Designing a minibinder against a KTSC domain-containing protein

The target is a KTSC domain-containing protein: MKREKVESSVIAAVGYDADLKVLELKFTSGACYRYTQVDELLHARLMTAPSLGRFFDREIRDLKPSEQIG

The starting binder is: SREEMREFLRRKFPGLSEAQIRRLADALLDVNEEIDEFFPRNPRSPKLSRARERILDGIDAVDRAIANGDAEALRAAIRGLARALRRAQRVAAQ

In silico complex, binder last:
């Protein structure tokens, strides 16, 4: 999945597949995670949030199925 | 990576020397690695709610300092984030 760089000190890049409802996050530390069941609205809210890291923690991190993939 | 973090900080702080950029990048990556280790091992719970919020506040402070181009504020924010992480580890160990 292609990931796009974002303006965050914690998150380096975000990738999204609308057909599979899969979100991939690469953190600036180098860790990479895959989240499923992320619909297009949730993804759009993340990408427009005032604090991408805070939104991710509150709405995605512990609420959606996840897997470390790198 | 260290080079990716240095490139990011160079872009945001074009007036800093390479030595200053390296020191900031190293400090920021150190706290980010601790964040990456902390959150997966310490899921959201009532016990950790305040400690997790302090970490998130620290991340926001780092992001604000970078957006403002304020290197002194960035150094202070990194120190504050490190303190928040130490406190959170202590709470998690209880």
């Amino acid at each position: 999945m292609k990931r796009e760089k974002v303006e965050s000190s914690v998150i380096a890049a975000v990738g999204y597949d609308a057909d599979l409802k899969v979100l991939e996050l690469k953190f600036t530390s180098g860790a990479c995670y895959r989240y499923t069941q992320v619909d297009e609205l949730l993804h759009a809210r993340l990408m427009t949030a005032p604090s991408l890291g805070r939104f991710f923690d509150r709405e995605i991190r512990d609420l959606k199925p996840s897997e470390q993939i790198g | 990576s260290r080079e990716e973090m240095r490139e990011f900080l160079r872009r945001k702080f074009p007036g800093l020397s390479e030595a200053q950029i390296r020191r900031l990048a190293d400090a920021l990556l150190d706290v980010n690695e601790e964040i990456d280790e902390f959150f997966p091992r310490n899921p959201r719970s009532p016990k950790l709610s305040r400690a997790r919020e302090r970490i998130l506040d620290g991340i926001d402070a780092v992001d604000r300092a970078i957006a403002n181009g304020d290197a002194e504020a960035l150094r202070a924010a990194i120190r504050g984030l490190a303190r928040a992480l130490r406190r959170a580890q202590r709470v998690a160990a209880q």

Every structure and outcome here comes from computation, and none has been measured in an experiment.

1. If the binder is changed by F39Q and I66T, it is predicted to bind far less strongly. In the starting design, F39 on helix 2 rests against target R61, while I66 on helix 3 only grazes target S9. Both become polar, and lost packing is a plausible cost, but the variant cannot be placed reliably on the target. The starting design remains the current lead.

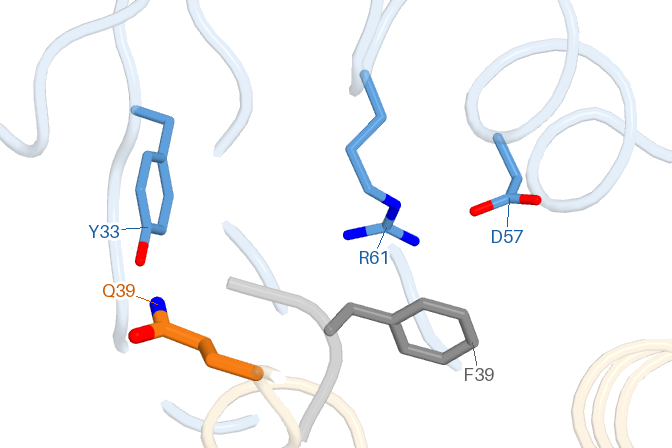
F39Q overlaid on the earlier pose near target Y33, D57 and R61, with the old side chain gray, the new one orange and target residues blue. Only one of the repeated predictions is pictured each time, with dashes for its possible hydrogen bonds; the text follows the consensus of the predictions, so the two can differ.

2. Swapping in L29I, D36R and D60N is expected to leave a much weaker binder. In the lead, D36 touches target F27 and hydrogen-bonds to S29, D60 engages target S51 and R54, and L29 brushes target T28. The new geometry is uncertain, but neutral asparagine cannot keep the salt bridge to R54. The changes are dropped.

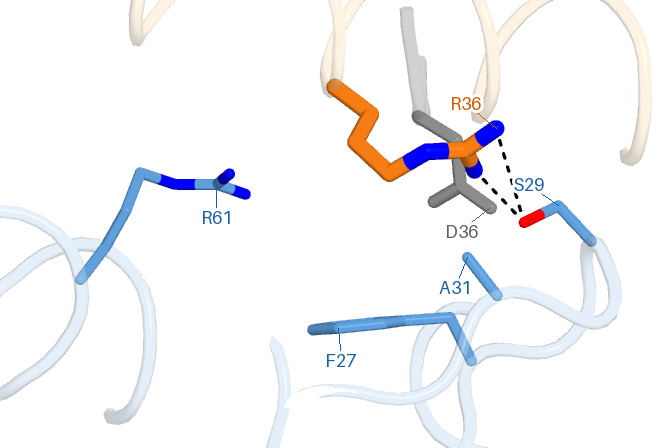
D36R beside target F27, S29, A31 and R61.

3. With R44K, R52K and L56E, predicted binding deteriorates sharply, and the lead stands. The binder's loop residue R44 and helix 3 residue R52 both reach target D57 and D62, while L56 lies against target R54 and D57. No dependable pose emerges. Lysine keeps the charge with fewer hydrogen-bond donors, and glutamate might be repelled by target D57.

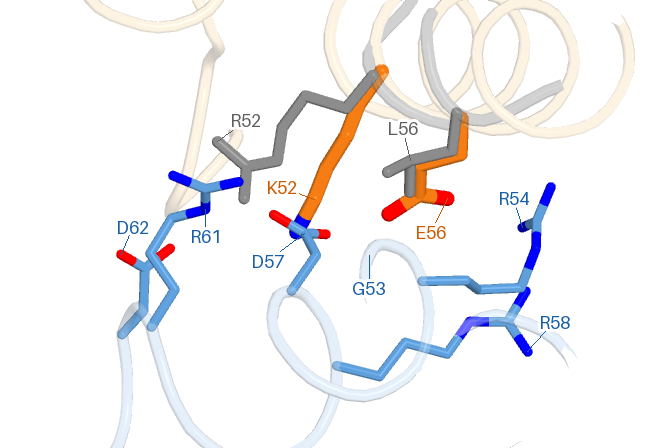
L56E and R52K overlaid on the earlier pose near target R54, D57, R61 and D62.

4. The F39P and Q89R variant is predicted to be less able to bind, and is set aside. Q89, on helix 4, has no lasting contact with the target. Proline at 39 could disturb helix 2 and its packing against target R61, though there is no trustworthy pose to confirm this.

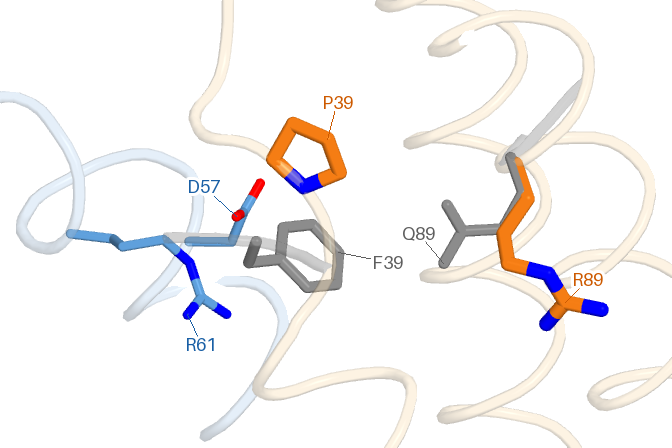
F39P and Q89R overlaid on the earlier pose, with target D57 and R61.

5. If the lead takes R52A, E53D and D60E, it is expected to bind far less strongly. All three positions form salt bridges from helix 3: R52 to target D57 and D62, E53 to target R54 and R58, and D60 to target R54. Removing a charge and resizing two acids may spoil that match, although the new arrangement is unresolved. The lead is unchanged.

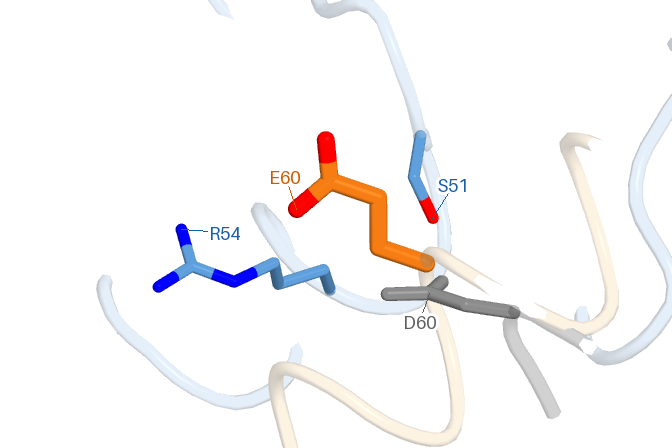
D60E beside target S51 and R54.

6. Swapping in S1Y and D57Q gives a much weaker predicted binder, so neither is kept. The binder's S1 only skims target T28, whereas its D57 forms a salt bridge with target R54. Losing that charge seems the likelier cost, but without a reliable pose the bulky tyrosine cannot be cleared.

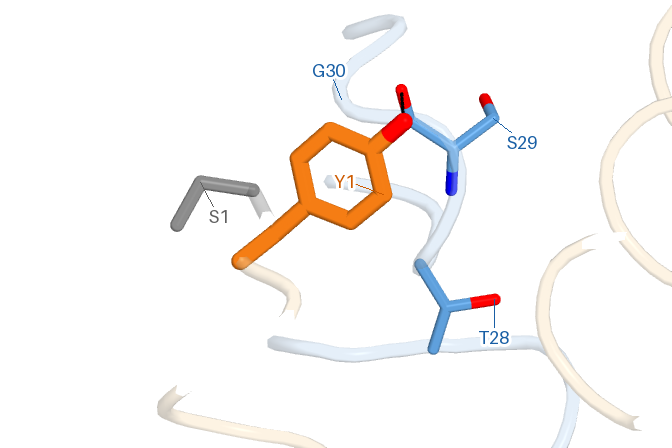
S1Y beside target T28, S29 and G30.

7. With D36R and E53L, modelled binding falls below the current lead, which stays. Leucine cannot replace the salt bridges from E53 to target R54 and R58, and arginine is a long, positive substitute for the aspartate beside target F27 and S29. Either could matter, and the variant's placement is uncertain.

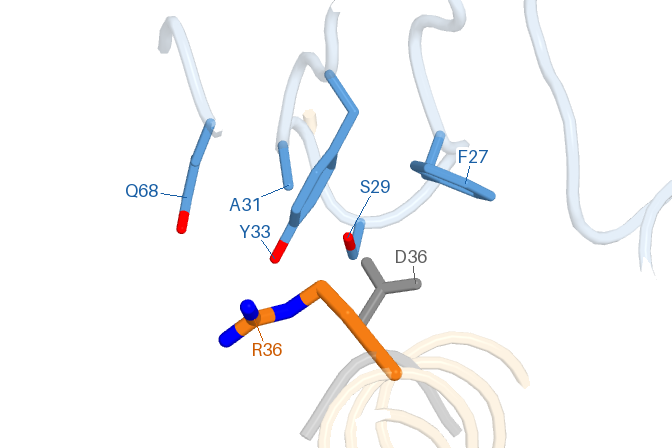
D36R with target F27, S29, A31, Y33 and Q68.

8. The F39L and L56W variant is predicted to be far better able to bind. L39 lies against target R61, as phenylalanine did. W56 keeps leucine's contacts with target R54 and D57 and extends to V10 and G53. It also hydrogen-bonds to target D57 and, through its own backbone, to target R54. The broad indole ring, with its NH donor, probably explains much of the gain, though the two changes are not separated. This becomes the current lead.

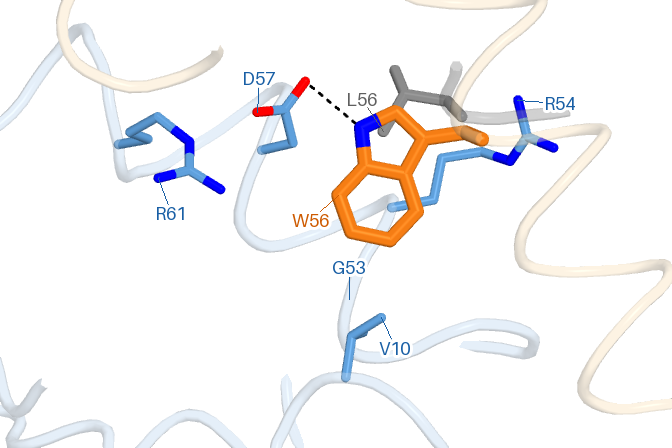
L56W among target V10, G53, R54, D57 and R61.

9. If this new lead is changed by K12R, I59F and A67L, it is expected to bind far less strongly. R12 still pairs with target E7, F59 still meets target V10, and position 67 still makes no steady contact. Elsewhere, binder L39 and R41 gain contacts with target R61, the latter bringing like charges together. Binder D36 loses target F27, and R44 loses contacts with target R58 and D62. The larger ring may shift the fit. Nothing carries forward.

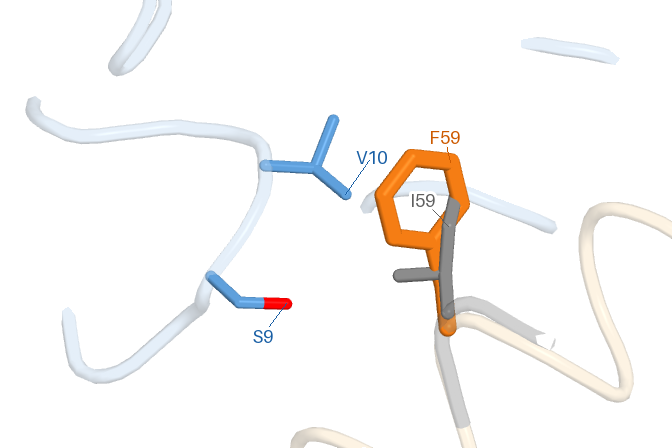
I59F beside target S9 and V10.

10. Swapping in E4K, E33Y and W56L leaves a much weaker binder in the prediction, and the lead holds. E4 and E33 make only glancing contact with target K26 and S29, respectively. Giving up tryptophan's packing and side-chain hydrogen bond is the natural suspect, though no firm pose is available.

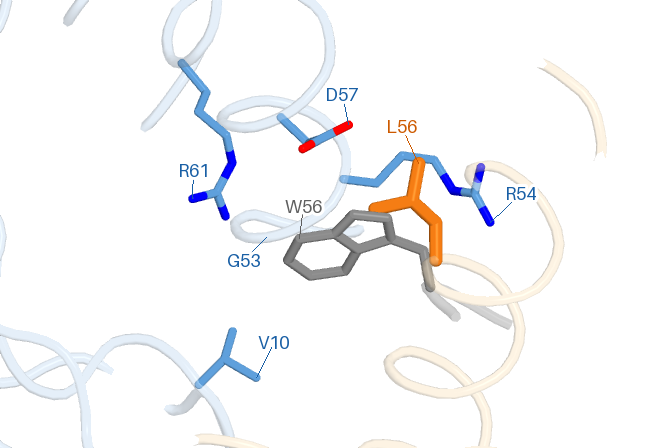
W56L among target V10, G53, R54, D57 and R61.

11. With E53D and I66L, computed binding deteriorates, and both are discarded. Position 66 grazes target S9 either way. The shorter D53 loses the salt bridges to target R54 and R58, suggesting that reach matters as well as charge. Binder R44 also leaves target R58, while P40 settles against target R61.

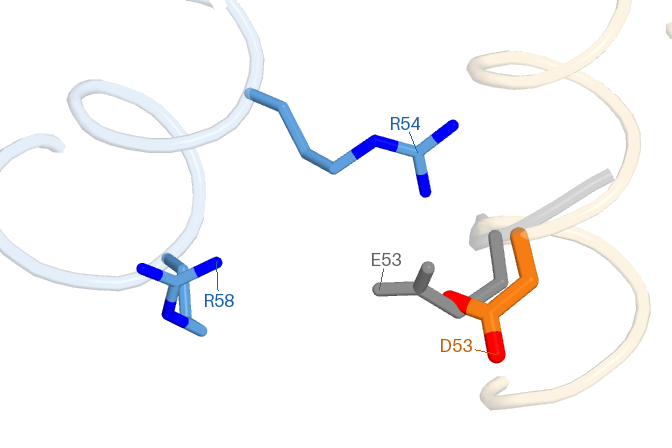
E53D beside target R54 and R58.

12. The E53L, D63Y and I66E variant is expected to be far less able to bind, and is not kept. In the lead, D63 hydrogen-bonds to both the backbone and side chain of target S9, with I66 close by. Tyrosine may be too bulky there, and leucine removes the charge at 53, but the pose is too uncertain to apportion the loss.

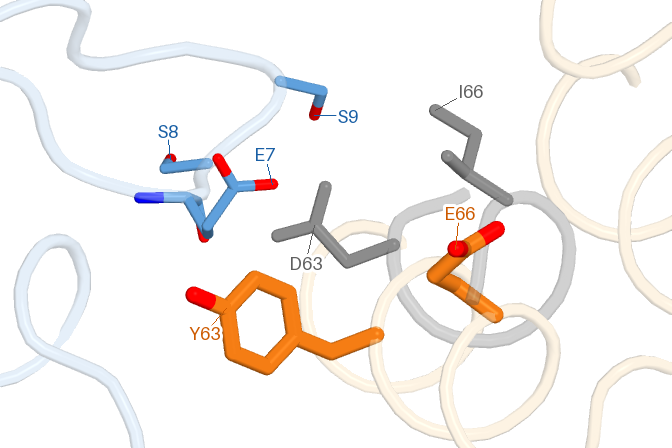
D63Y and I66E overlaid on the earlier pose near target E7, S8 and S9.

13. If the lead takes N32A and D57G, it is predicted to bind far less strongly. A32 loses the hydrogen bond to the backbone of target S9 and merely brushes target T28 and S29. G57 loses the salt bridge to target R54, and glycine may also loosen helix 3. Binder P40 gains packing against target R61, but the lead stays.

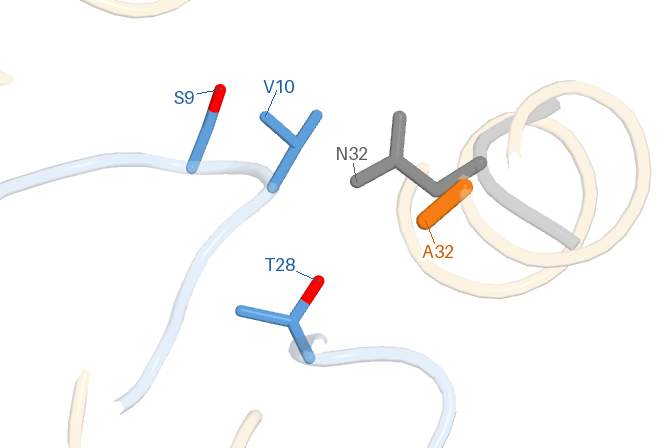
N32A beside target S9, V10 and T28.

14. Swapping in S1T, R11N and E33Y is expected to leave a weaker binder. T1 loses the backbone-to-backbone hydrogen bond that S1 makes with target T28 in the lead, and N11 gives up a faint contact with target E7. Y33 packs more closely against target S29, apparently without making up the difference. The variant is dropped.

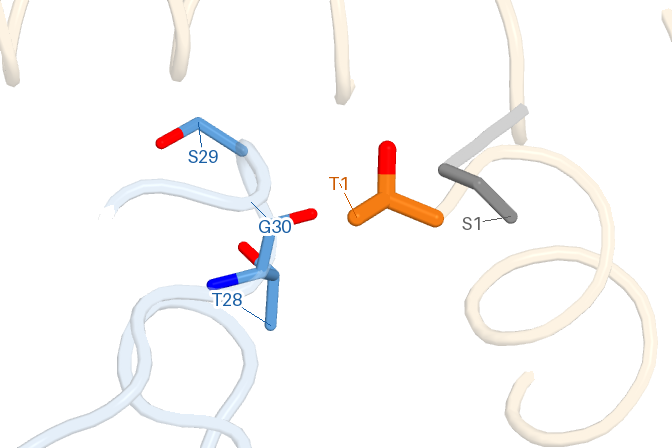
S1T beside target T28, S29 and G30.

15. With N32W and P40Y, predicted binding declines, leaving the lead in place. W32 trades the hydrogen bond to target S9 for packing against target V10, F27 and S29, and Y40 leans on target Y33. However, binder D36 loses its contacts with target F27 and S29, so tryptophan may be crowding out its neighbour one helical turn away.

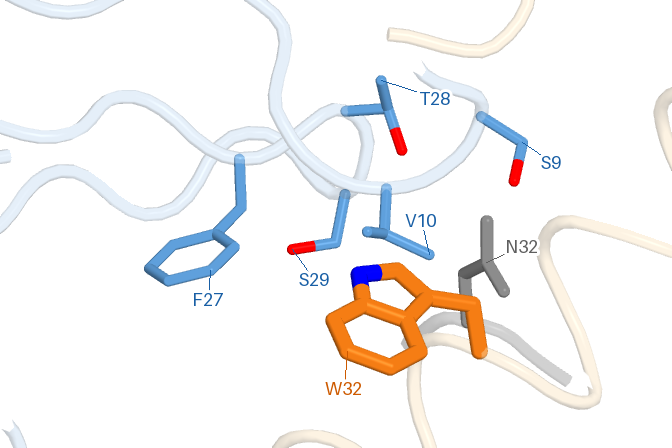
N32W among target S9, V10, F27, T28 and S29.

16. The E53W and D63S variant is modelled as far less able to bind, and is set aside. It removes the acid that pairs with target R54 and R58 and the one that holds target S9. No clear pose results, but tryptophan cannot form those salt bridges, and serine may be too short to stand in for aspartate.

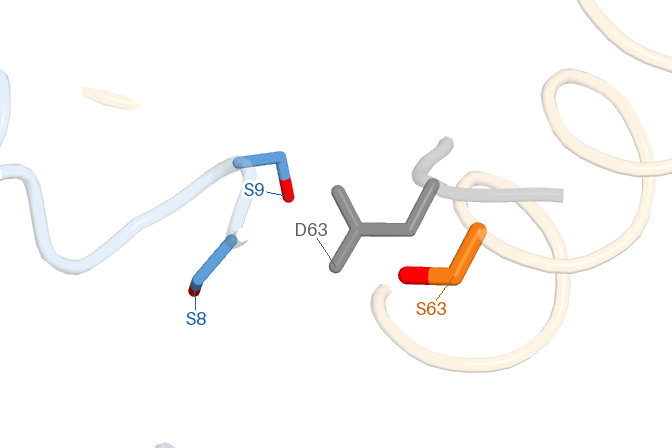
D63S beside target S8 and S9.

17. If the lead is changed by D36L, L39F and W56L, it is expected to bind less strongly. L36 keeps target F27 but loses the hydrogen bond to S29, and F39 still meets target R61. L56 retains only packing against target R54 and D57, while binder R44 loses contacts with target R58 and D62. This again suggests that tryptophan is valuable, and the lead keeps it.

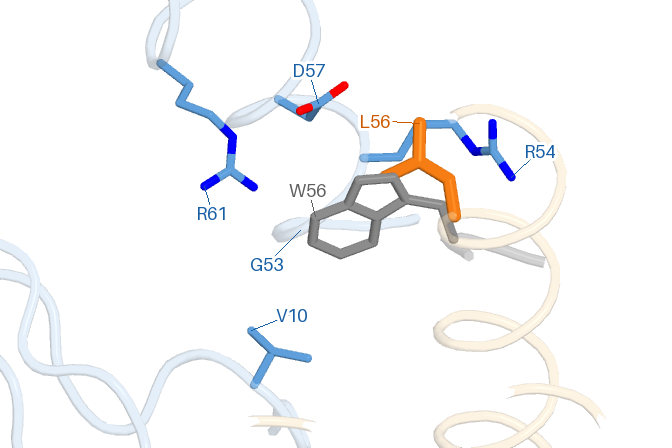
W56L with target V10, G53, R54, D57 and R61.

18. Swapping in F8R, L28M and D36M gives a stronger predicted binder. On helix 1, where F8 hardly reached target E7, R8 hydrogen-bonds to the backbone of target S8. M28 grazes target S9 as leucine did. M36 gives up the hydrogen bond to target S29 but covers V10 as well as F27, a nonpolar pair that plausibly suits methionine. Binder N32 also gains target V10, while E53 loses its bridge to target R58. All three changes enter the current lead.

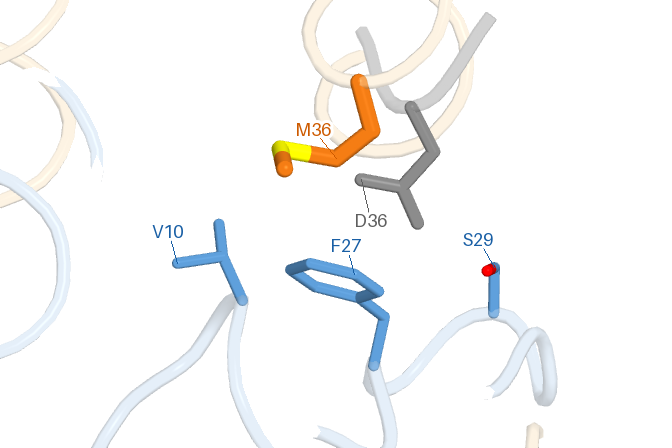
D36M beside target V10, F27 and S29.

19. With K12R and N32V, predicted binding improves over the current lead, and both are kept. R12 lightly touches target E7, where lysine had no steady contact. V32 gives up the hydrogen bond to target S9 and stays against V10, so a compact nonpolar group may suit this spot beside binder M36. Binder E4 also gains a salt bridge to target K26, and D63 packs against target S9. Neither change can be credited alone.

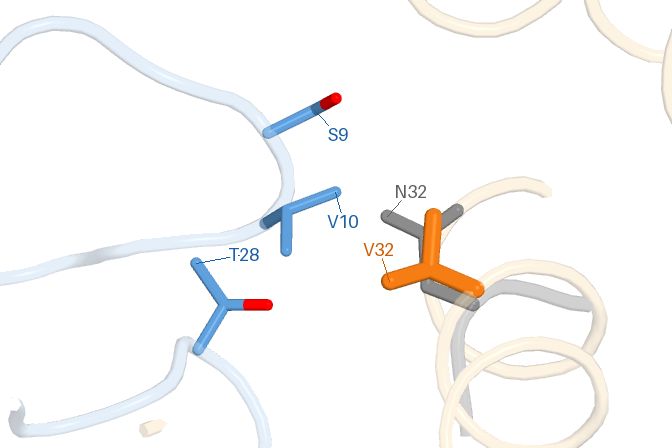
N32V beside target S9, V10 and T28.

The best design overall carries F8R, K12R, L28M, N32V, D36M, F39L and L56W. It has a confidently modelled interface and is predicted to bind far more strongly than the start.

Its sequence is: SREEMRERLRRRFPGLSEAQIRRLADAMLDVVEEIMEFLPRNPRSPKLSRARERIWDGIDAVDRAIANGDAEALRAAIRGLARALRRAQRVAAQ

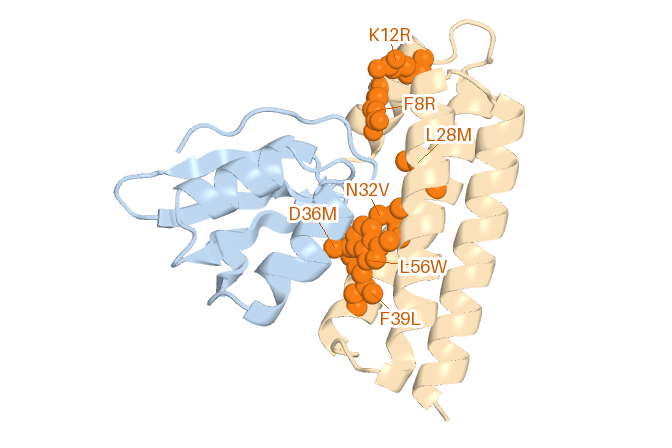
The final complex, with the target pale blue, the binder pale orange and side chains that differ from the start as orange spheres.

So what does this target want? The predictions favor tryptophan at binder position 56, spanning target V10, G53, R54 and D57. Around it they favor matched charges: binder E53, D57 and D60 facing target R54, and binder R52 facing target D57. Further along helix 3, I59 covers target V10 and D63 hydrogen-bonds to target S9.

On helix 2, they favor moderately sized nonpolar side chains, with V32 and M36 at the target's V10 and F27 patch and L39 beside target R61. On helix 1, R8 supplies polar contacts to target E7 and S8, and E4 pairs with target K26.

They disfavor removing or resizing the interface acids of helix 3, returning to leucine at 56, putting large aromatics at 32 or 59 or arginine at 36, and placing proline or glycine in the contacting helices. Because every variant combines changes, each of these preferences remains an inference.